# Mutating a minibinder against the Bacteroidota XisI protein

Target, XisI protein from Bacteroidota: MDSKVNTYRTLITELLTQYANAPAIFIGDDQVEEQLIIDAERDHYQILTIGWENGKRVYYPVFHLDIKNGKIWVQEDATDFDIVGELERRGVSKDDIVLAFHAPYKRPYTGYAVA

Starting binder: DRELIKFAKRLFRGARRINPHDSELERLQREFREVRDIDPEELRRVFEELIEYIEENREDYPELVEEIERLR

Co-folded model of the target and the binder:
């Protein structure tokens, strides 16, 4: 068993749980919530914003991370929390982080892993 | 640029909560994602365009205009 991957599972779960419980930046008195969605068996980790605001549908992910081939793939990073910086502070190497929201040809310019 | 990225993400998230289907904000957010962590000069240009858009549409985004004014 790769203990590095188990470490990443625990870390991602902790960080996303912390931020799912954080106060909203916007004053939300309507029917909008953030849902923490964890599939640790398949290594998909998401926070989804969902609901209705002023008669309009709100439905989009604000975080989506995967663990794939021993690396953390950041598919979505749409909050003012610097989750990539926090992963690095907690000891995750840049070589183990893929900024997957960039097209593959752009990733070499980021300083993080390509794949 | 880390602080700029953090503030821009707060503005996009706040704006999306207020008007989740503003096509101009969707375009700006897409441009922002394409250049963040890659091109600092373009990042600043997109950020300035976001600020201008919010200020030009202050009737729709009054709390965000207040956020912008606090940081100027």
């Amino acid at each position: 068993m790769d203990s590095k991957v188990n470490t990443y599972r625990t870390l991602i779960t902790e960080l996303l749980t912390q931020y799912a419980n954080a106060p909203a930046i916007f004053i939300g008195d309507d029917q909008v919530e953030e849902q923490l969605i964890i599939d640790a068996e398949r290594d998909h980790y998401q926070i989804l914003t969902i609901g209705w605001e002023n008669g309009k549908r709100v439905y989009y992910p604000v975080f989506h991370l995967d663990i794939k081939n021993g690396k953390i793939w950041v598919q979505e990073d749409a909050t003012d929390f610097d989750i990539v910086g926090e992963l690095e502070r907690r000891g995750v190497s840049k070589d183990d982080i893929v900024l997957a929201f960039h097209a593959p040809y752009k990733r070499p310019y980021t300083g993080y892993a390509v794949a | 640029d880390r602080e700029l990225i953090k503030f821009a993400k707060r503005l996009f998230r706040g704006a999306r909560r207020i008007n989740p289907h503003d096509s101009e904000l969707e375009r700006l957010q897409r441009e922002f994602r394409e250049v963040r962590d890659i091109d600092p000069e373009e990042l600043r240009r997109v950020f300035e365009e976001l600020i201008e858009y919010i200020e030009e549409n202050r009737e729709d985004y009054p709390e965000l205009v207040e956020e912008i004014e606090r940081l100027r």

None of these binders has been made or tested, so every structure and binding effect is a computed prediction.

## Tryptophan in place of Arg33

The binder carrying tryptophan in place of Arg33 is predicted to underperform the starting design. Arg33, on helix 2, forms a salt bridge with target Glu76. The indole instead rests against target Asp77, Ala78 and Phe101, which apparently does not repay the lost charge pairing.

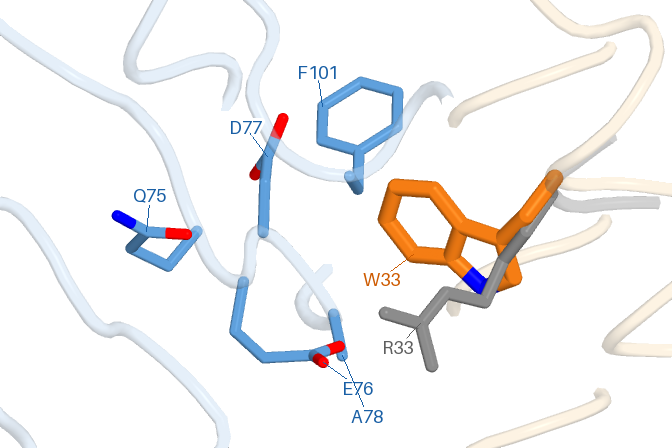
Tryptophan (orange) in place of Arg33 (gray), with target Glu76, Asp77, Ala78 and Phe101 (blue). In every panel, a dashed line is a polar contact in that particular model; the description keeps to bonds found in a majority of the models.

## Valine, leucine and arginine in place of Arg16, Ile18 and Asp37

With these mutations together, predicted binding falls sharply. Beforehand, binder Arg16 lies against target Tyr60, Ile18 grazes target Asn54, and Asp37 meets target Leu99. The variant cannot be placed reliably on the target, and no single mutation can be blamed.

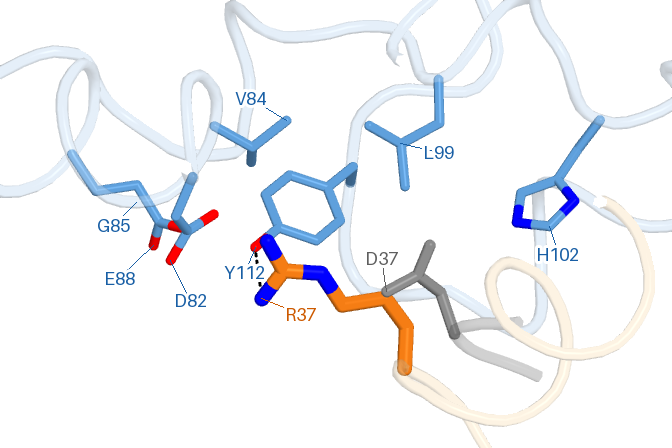
Arginine in place of Asp37, with target Asp82, Leu99, His102 and Tyr112.

## Histidine in place of Arg13

For this variant, the modelled interface binds better. Arg13, on helix 1, pairs with target Glu34 and touches target Thr79. Histidine gives up the salt bridge but lies against target Tyr60, Val62 and Thr79, suggesting that a compact ring suits this partly nonpolar site. The variant becomes the running best.

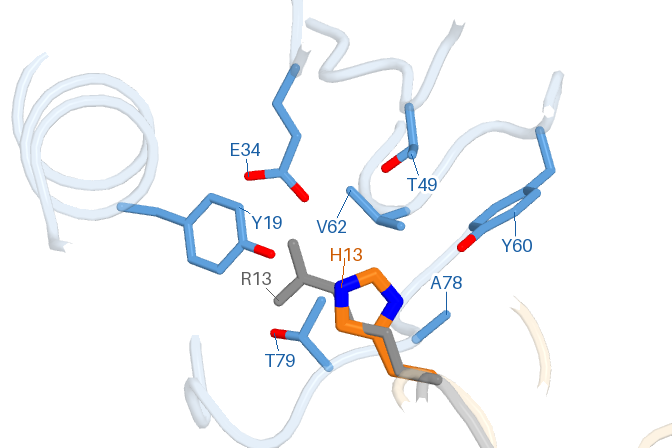
Histidine in place of Arg13, with target Glu34, Tyr60, Val62 and Thr79.

## Methionine in place of Pro20

Here methionine in place of Pro20 is examined, and predicted binding is greatly diminished. The loop proline sits against target Lys56 and Val58, whereas methionine reaches target Val58, Tyr59 and Tyr60. These contacts hardly explain the drop; proline's restricted backbone may help shape the loop.

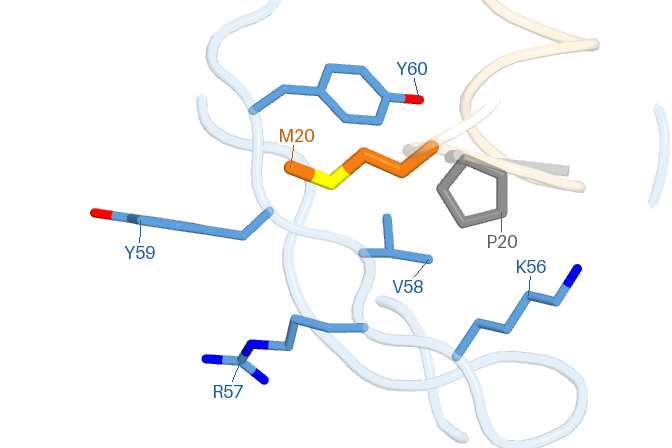
Methionine in place of Pro20, with target Lys56, Val58, Tyr59 and Tyr60.

## Glutamate, tyrosine and leucine in place of Lys9, Arg16 and Pro20

These mutations make for a far worse predicted binder, with no dependable bound arrangement. Binder Lys9 pairs with target Asp77, so glutamate there could be repelled. However, the variant also replaces the proline and the arginine beside target Tyr60, leaving the cause unresolved.

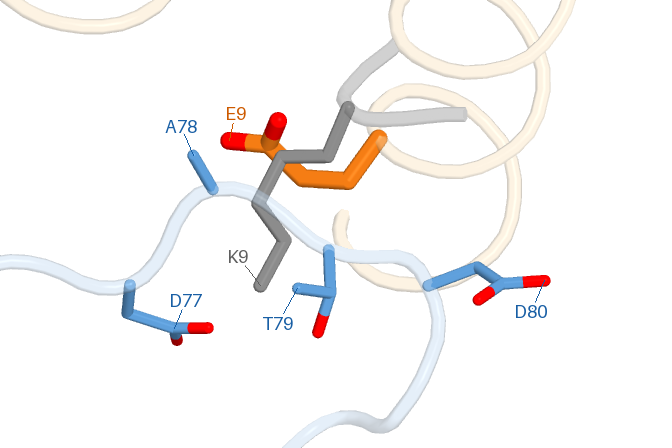
Glutamate in place of Lys9, with target Asp77, Ala78, Thr79 and Asp80.

## Valine in place of Leu25

The binder carrying valine in place of Leu25 outperforms the running best in predicted binding. Neither side chain keeps steady contact with the target, so this helix 2 mutation may act through the binder's own packing. Binder His13 gains hydrogen bonds to target Tyr19 and Glu34 while leaving target Tyr60, and binder Lys6 meets target Asp80. Val25 is carried forward.

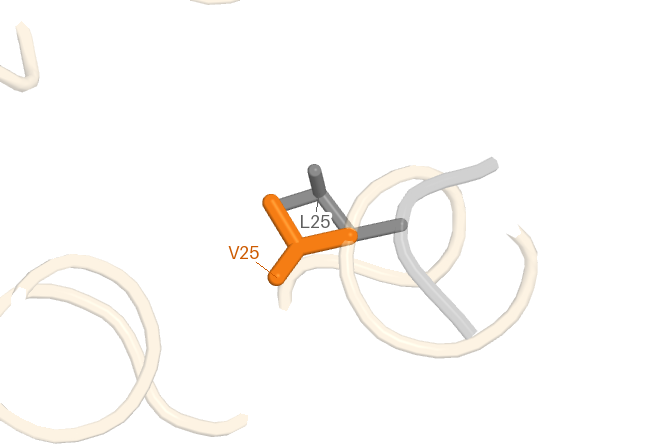
Valine in place of Leu25, with no target residue near enough to draw.

## Arginine in place of Ile18

With arginine in place of Ile18, computed binding goes down. Both residues only brush the target near its Glu53. Elsewhere, binder His13 loses its hydrogen bond to target Tyr19, but other contacts form, so the cause is unclear.

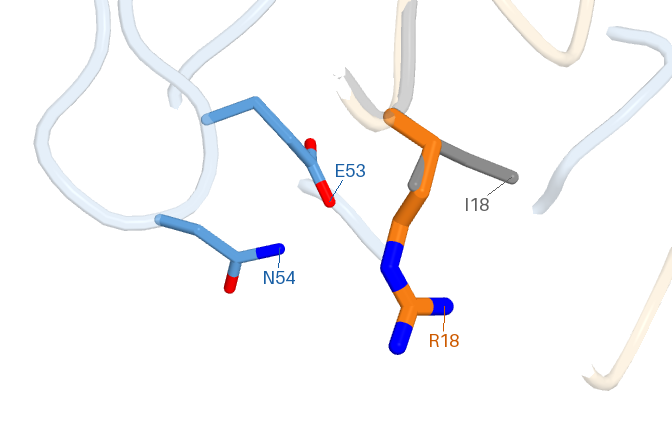
Arginine in place of Ile18 near target Glu53 and Asn54, with the old binder laid onto the new pose.

## Tyrosine in place of Asp37

The interface of this variant is predicted to bind far worse. Asp37, in a binder loop, touches target Leu99 and hydrogen-bonds to target His102. Tyrosine spreads over target Leu99, Phe101, Thr110 and Tyr112 without that bond. Neighbouring Arg36 switches its salt bridge from target Asp77 to Glu76, suggesting that the bulky ring unsettles the loop.

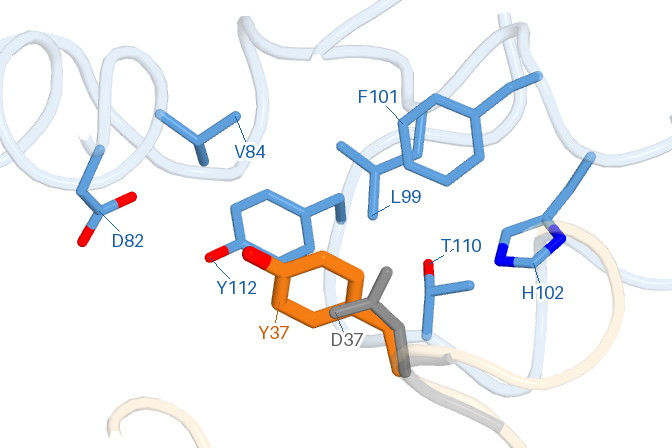
Tyrosine in place of Asp37, with target Leu99, Phe101, His102, Thr110 and Tyr112.

## Lysine, arginine and threonine in place of Arg2, Ile18 and Arg36

Examined together, these mutations diminish predicted binding. Binder Lys2 keeps the salt bridge to target Asp82 but not to Glu88, and Arg18 remains peripheral. Thr36 loses arginine's hold on target Asp77 and Phe101. Either lost charge pair could matter, but neither is isolated here.

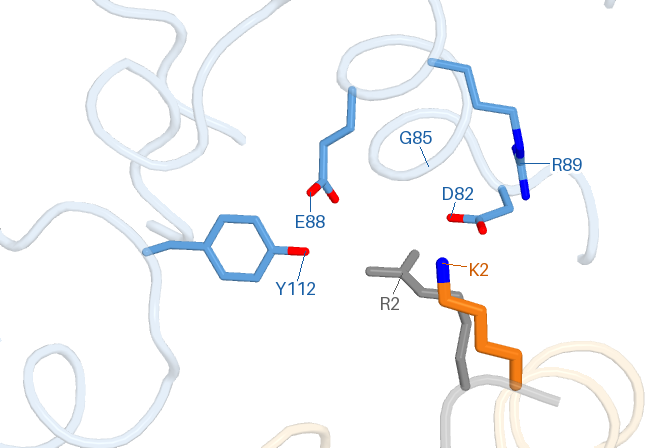
Lysine in place of Arg2, with target Asp82, Glu88 and Tyr112.

## Glutamine in place of Glu26

Glutamine in place of Glu26 makes for an essentially unchanged binder in the prediction. Neither residue engages the target steadily, so this charge on helix 2 seems dispensable. The running best keeps Glu26.

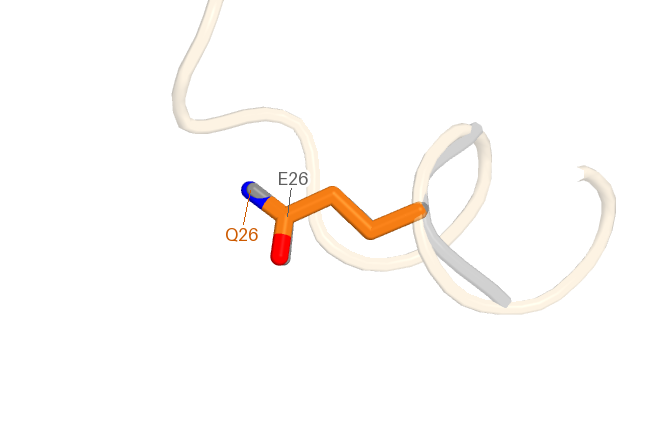
Glutamine in place of Glu26, with no target residue near enough to draw.

## Aspartate, tyrosine and lysine in place of Asn19, Gln29 and Arg33

The binder carrying these mutations is expected to bind better than the running best. Where Gln29 only skims target Ala78, Tyr29 lies against target Ala78 and Glu76 and hydrogen-bonds to the latter. Binder Lys33 preserves the salt bridge to that glutamate, and Asp19 makes no lasting target contact. The tyrosine is a plausible contributor, but the gain belongs to the set, and all three are carried forward.

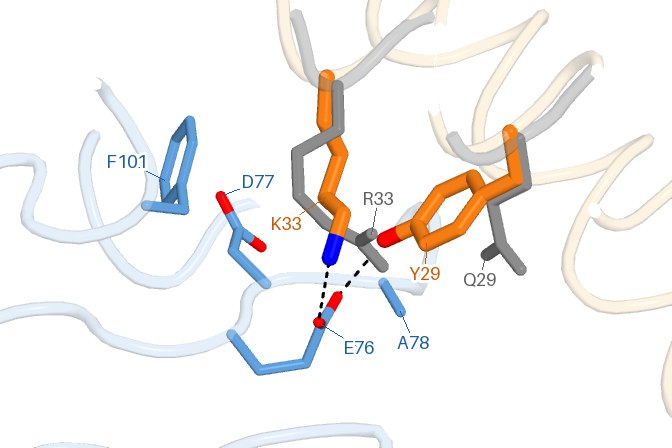
Lysine in place of Arg33 and tyrosine in place of Gln29, with target Glu76, Asp77, Ala78 and Phe101.

## Threonine in place of Arg36

With threonine in place of Arg36 alone, predicted binding drops. The arginine forms a salt bridge with target Asp77, hydrogen-bonds to its backbone and leans on target Phe101. Threonine, probably too short and lacking the charge, offers only a backbone hydrogen bond to target His102.

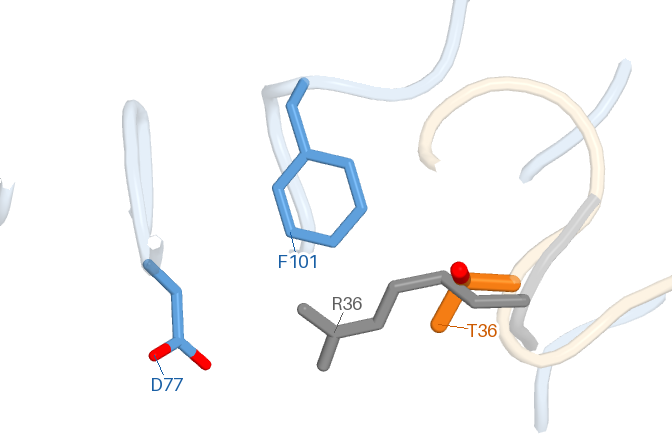
Threonine in place of Arg36, with target Asp77 and Phe101.

## Tyrosine in place of Asp37, on the updated running best

For this variant, the modelled interface binds far worse. Tyrosine covers target Leu99, Phe101 and Tyr112 but forfeits aspartate's hydrogen bond to target His102. Binder Arg36 again loses its salt bridge to target Asp77. Added aromatic contact seems a poor exchange for these polar links.

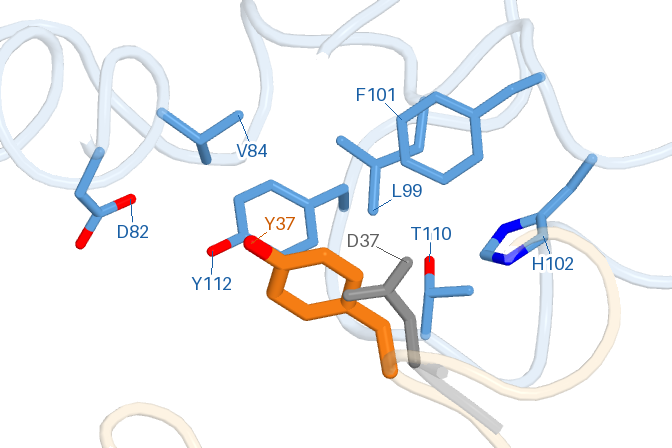
Tyrosine in place of Asp37, with target Leu99, Phe101, His102 and Tyr112.

## Isoleucine in place of Arg17

Here isoleucine in place of Arg17 is examined, and predicted binding is about the same. A salt bridge to target Glu34 gives way to contact with target Thr49, while binder Asp19 pairs with target Lys56. Gains and losses may cancel. The running best keeps Arg17.

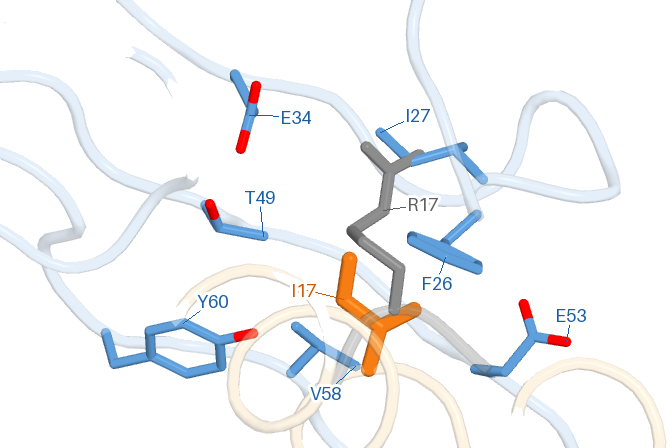
Isoleucine in place of Arg17, with target Glu34, Thr49, Glu53 and Tyr60.

## Lysine in place of Arg36

Lysine in place of Arg36 makes for a much worse predicted binder. It still touches target Phe101, but loses both the salt bridge and the backbone hydrogen bond to target Asp77. Charge alone appears insufficient: arginine's flat guanidinium group can donate hydrogen bonds to side chain and backbone together.

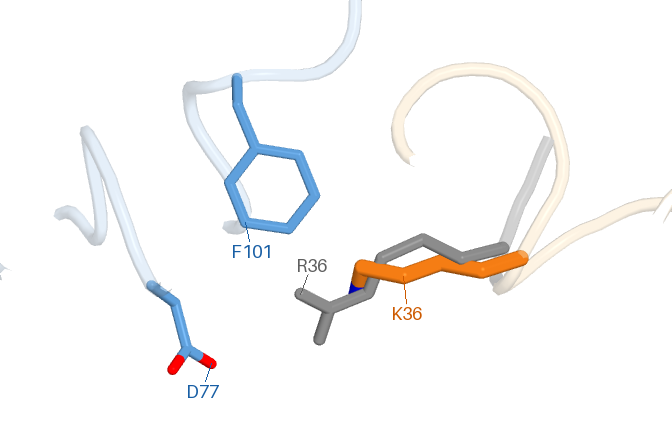
Lysine in place of Arg36, with target Asp77 and Phe101.

## Threonine in place of Asp37

The binder carrying threonine in place of Asp37 underperforms the running best in computed binding. Threonine keeps the contact with target Leu99 and the hydrogen bond to target His102, but no longer nestles against target His102 and Thr110. Aspartate's shape or charge may therefore matter beyond that bond.

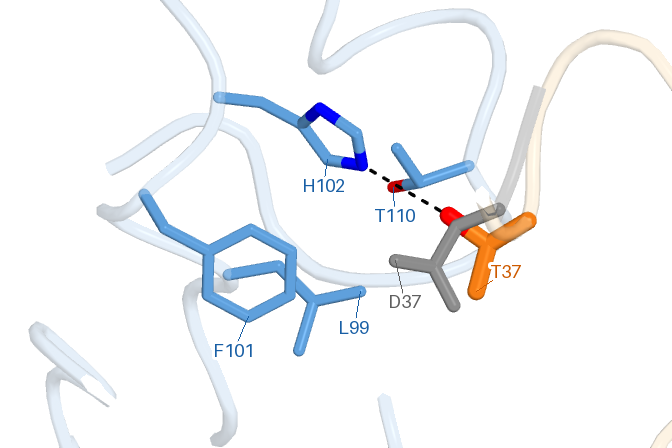
Threonine in place of Asp37, with target Leu99, His102 and Thr110.

## Glutamine in place of Lys9

With glutamine in place of Lys9, predicted binding goes down. Glutamine hydrogen-bonds to the backbone of target Asp77 and Thr79, but lacks lysine's salt bridge to Asp77 and its contact with target Ala78. This acidic stretch seems to prefer a positive partner on helix 1.

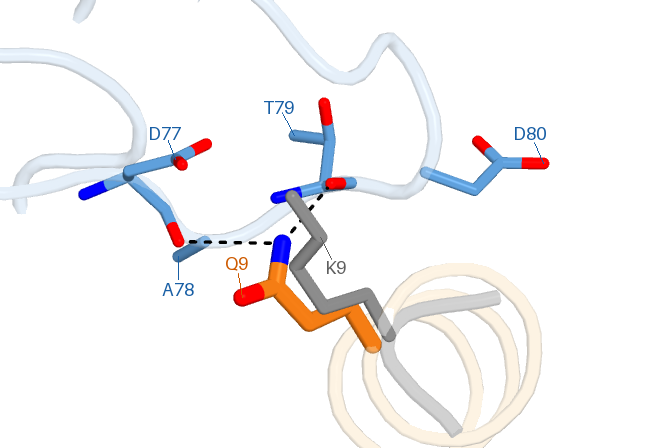
Glutamine in place of Lys9, with target Asp77, Ala78, Thr79 and Asp80.

## Histidine in place of Asp37

For this variant, the interface is predicted to bind worse. Histidine retains contact with target Leu99 and Thr110 but loses both the packing and the hydrogen bond at target His102. As with the other replacements here, a small carboxylate appears to fit better.

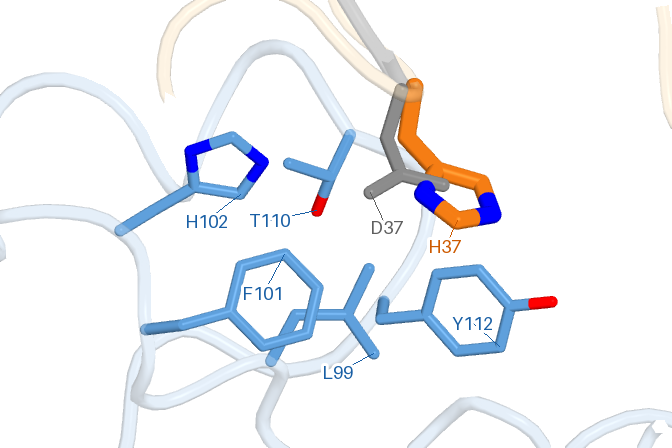
Histidine in place of Asp37, with target Leu99, His102 and Thr110.

## The overall best design

The best design carries histidine in place of Arg13, aspartate in place of Asn19, valine in place of Leu25, tyrosine in place of Gln29 and lysine in place of Arg33. It is predicted to bind far better than the start, with a confidently modelled interface.

Final binder: DRELIKFAKRLFHGARRIDPHDSEVERLYREFKEVRDIDPEELRRVFEELIEYIEENREDYPELVEEIERLR

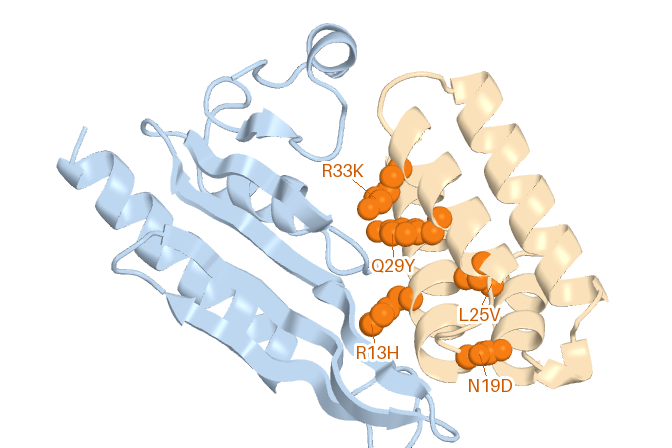
The final complex, with the target pale blue, the binder pale orange and the mutated side chains as orange spheres.

## What this target wants from a binder

The predictions favor positive side chains facing the target's acidic residues: binder Arg2 at Asp82 and Glu88, binder Arg10 at Asp80, binder Lys33 at Glu76, and binder Lys9 and Arg36 at Asp77. Single mutations support a positive charge at positions 9 and 33, and arginine specifically at 36.

They also favor histidine at binder position 13, near target Tyr19 and Glu34, proline at 20 against target Val58, and aspartate at 37 against target His102. Valine at 25 seems to help indirectly. Tyrosine at 29 fits against target Glu76, though its benefit is seen only in combination, while positions 17 and 26 tolerate the uncharged replacements tried.

The predictions argue against disturbing the binder's Arg36 and Asp37, replacing its Pro20, or trading polar links at positions 33 and 37 for large aromatic rings, even when those rings touch more of the target.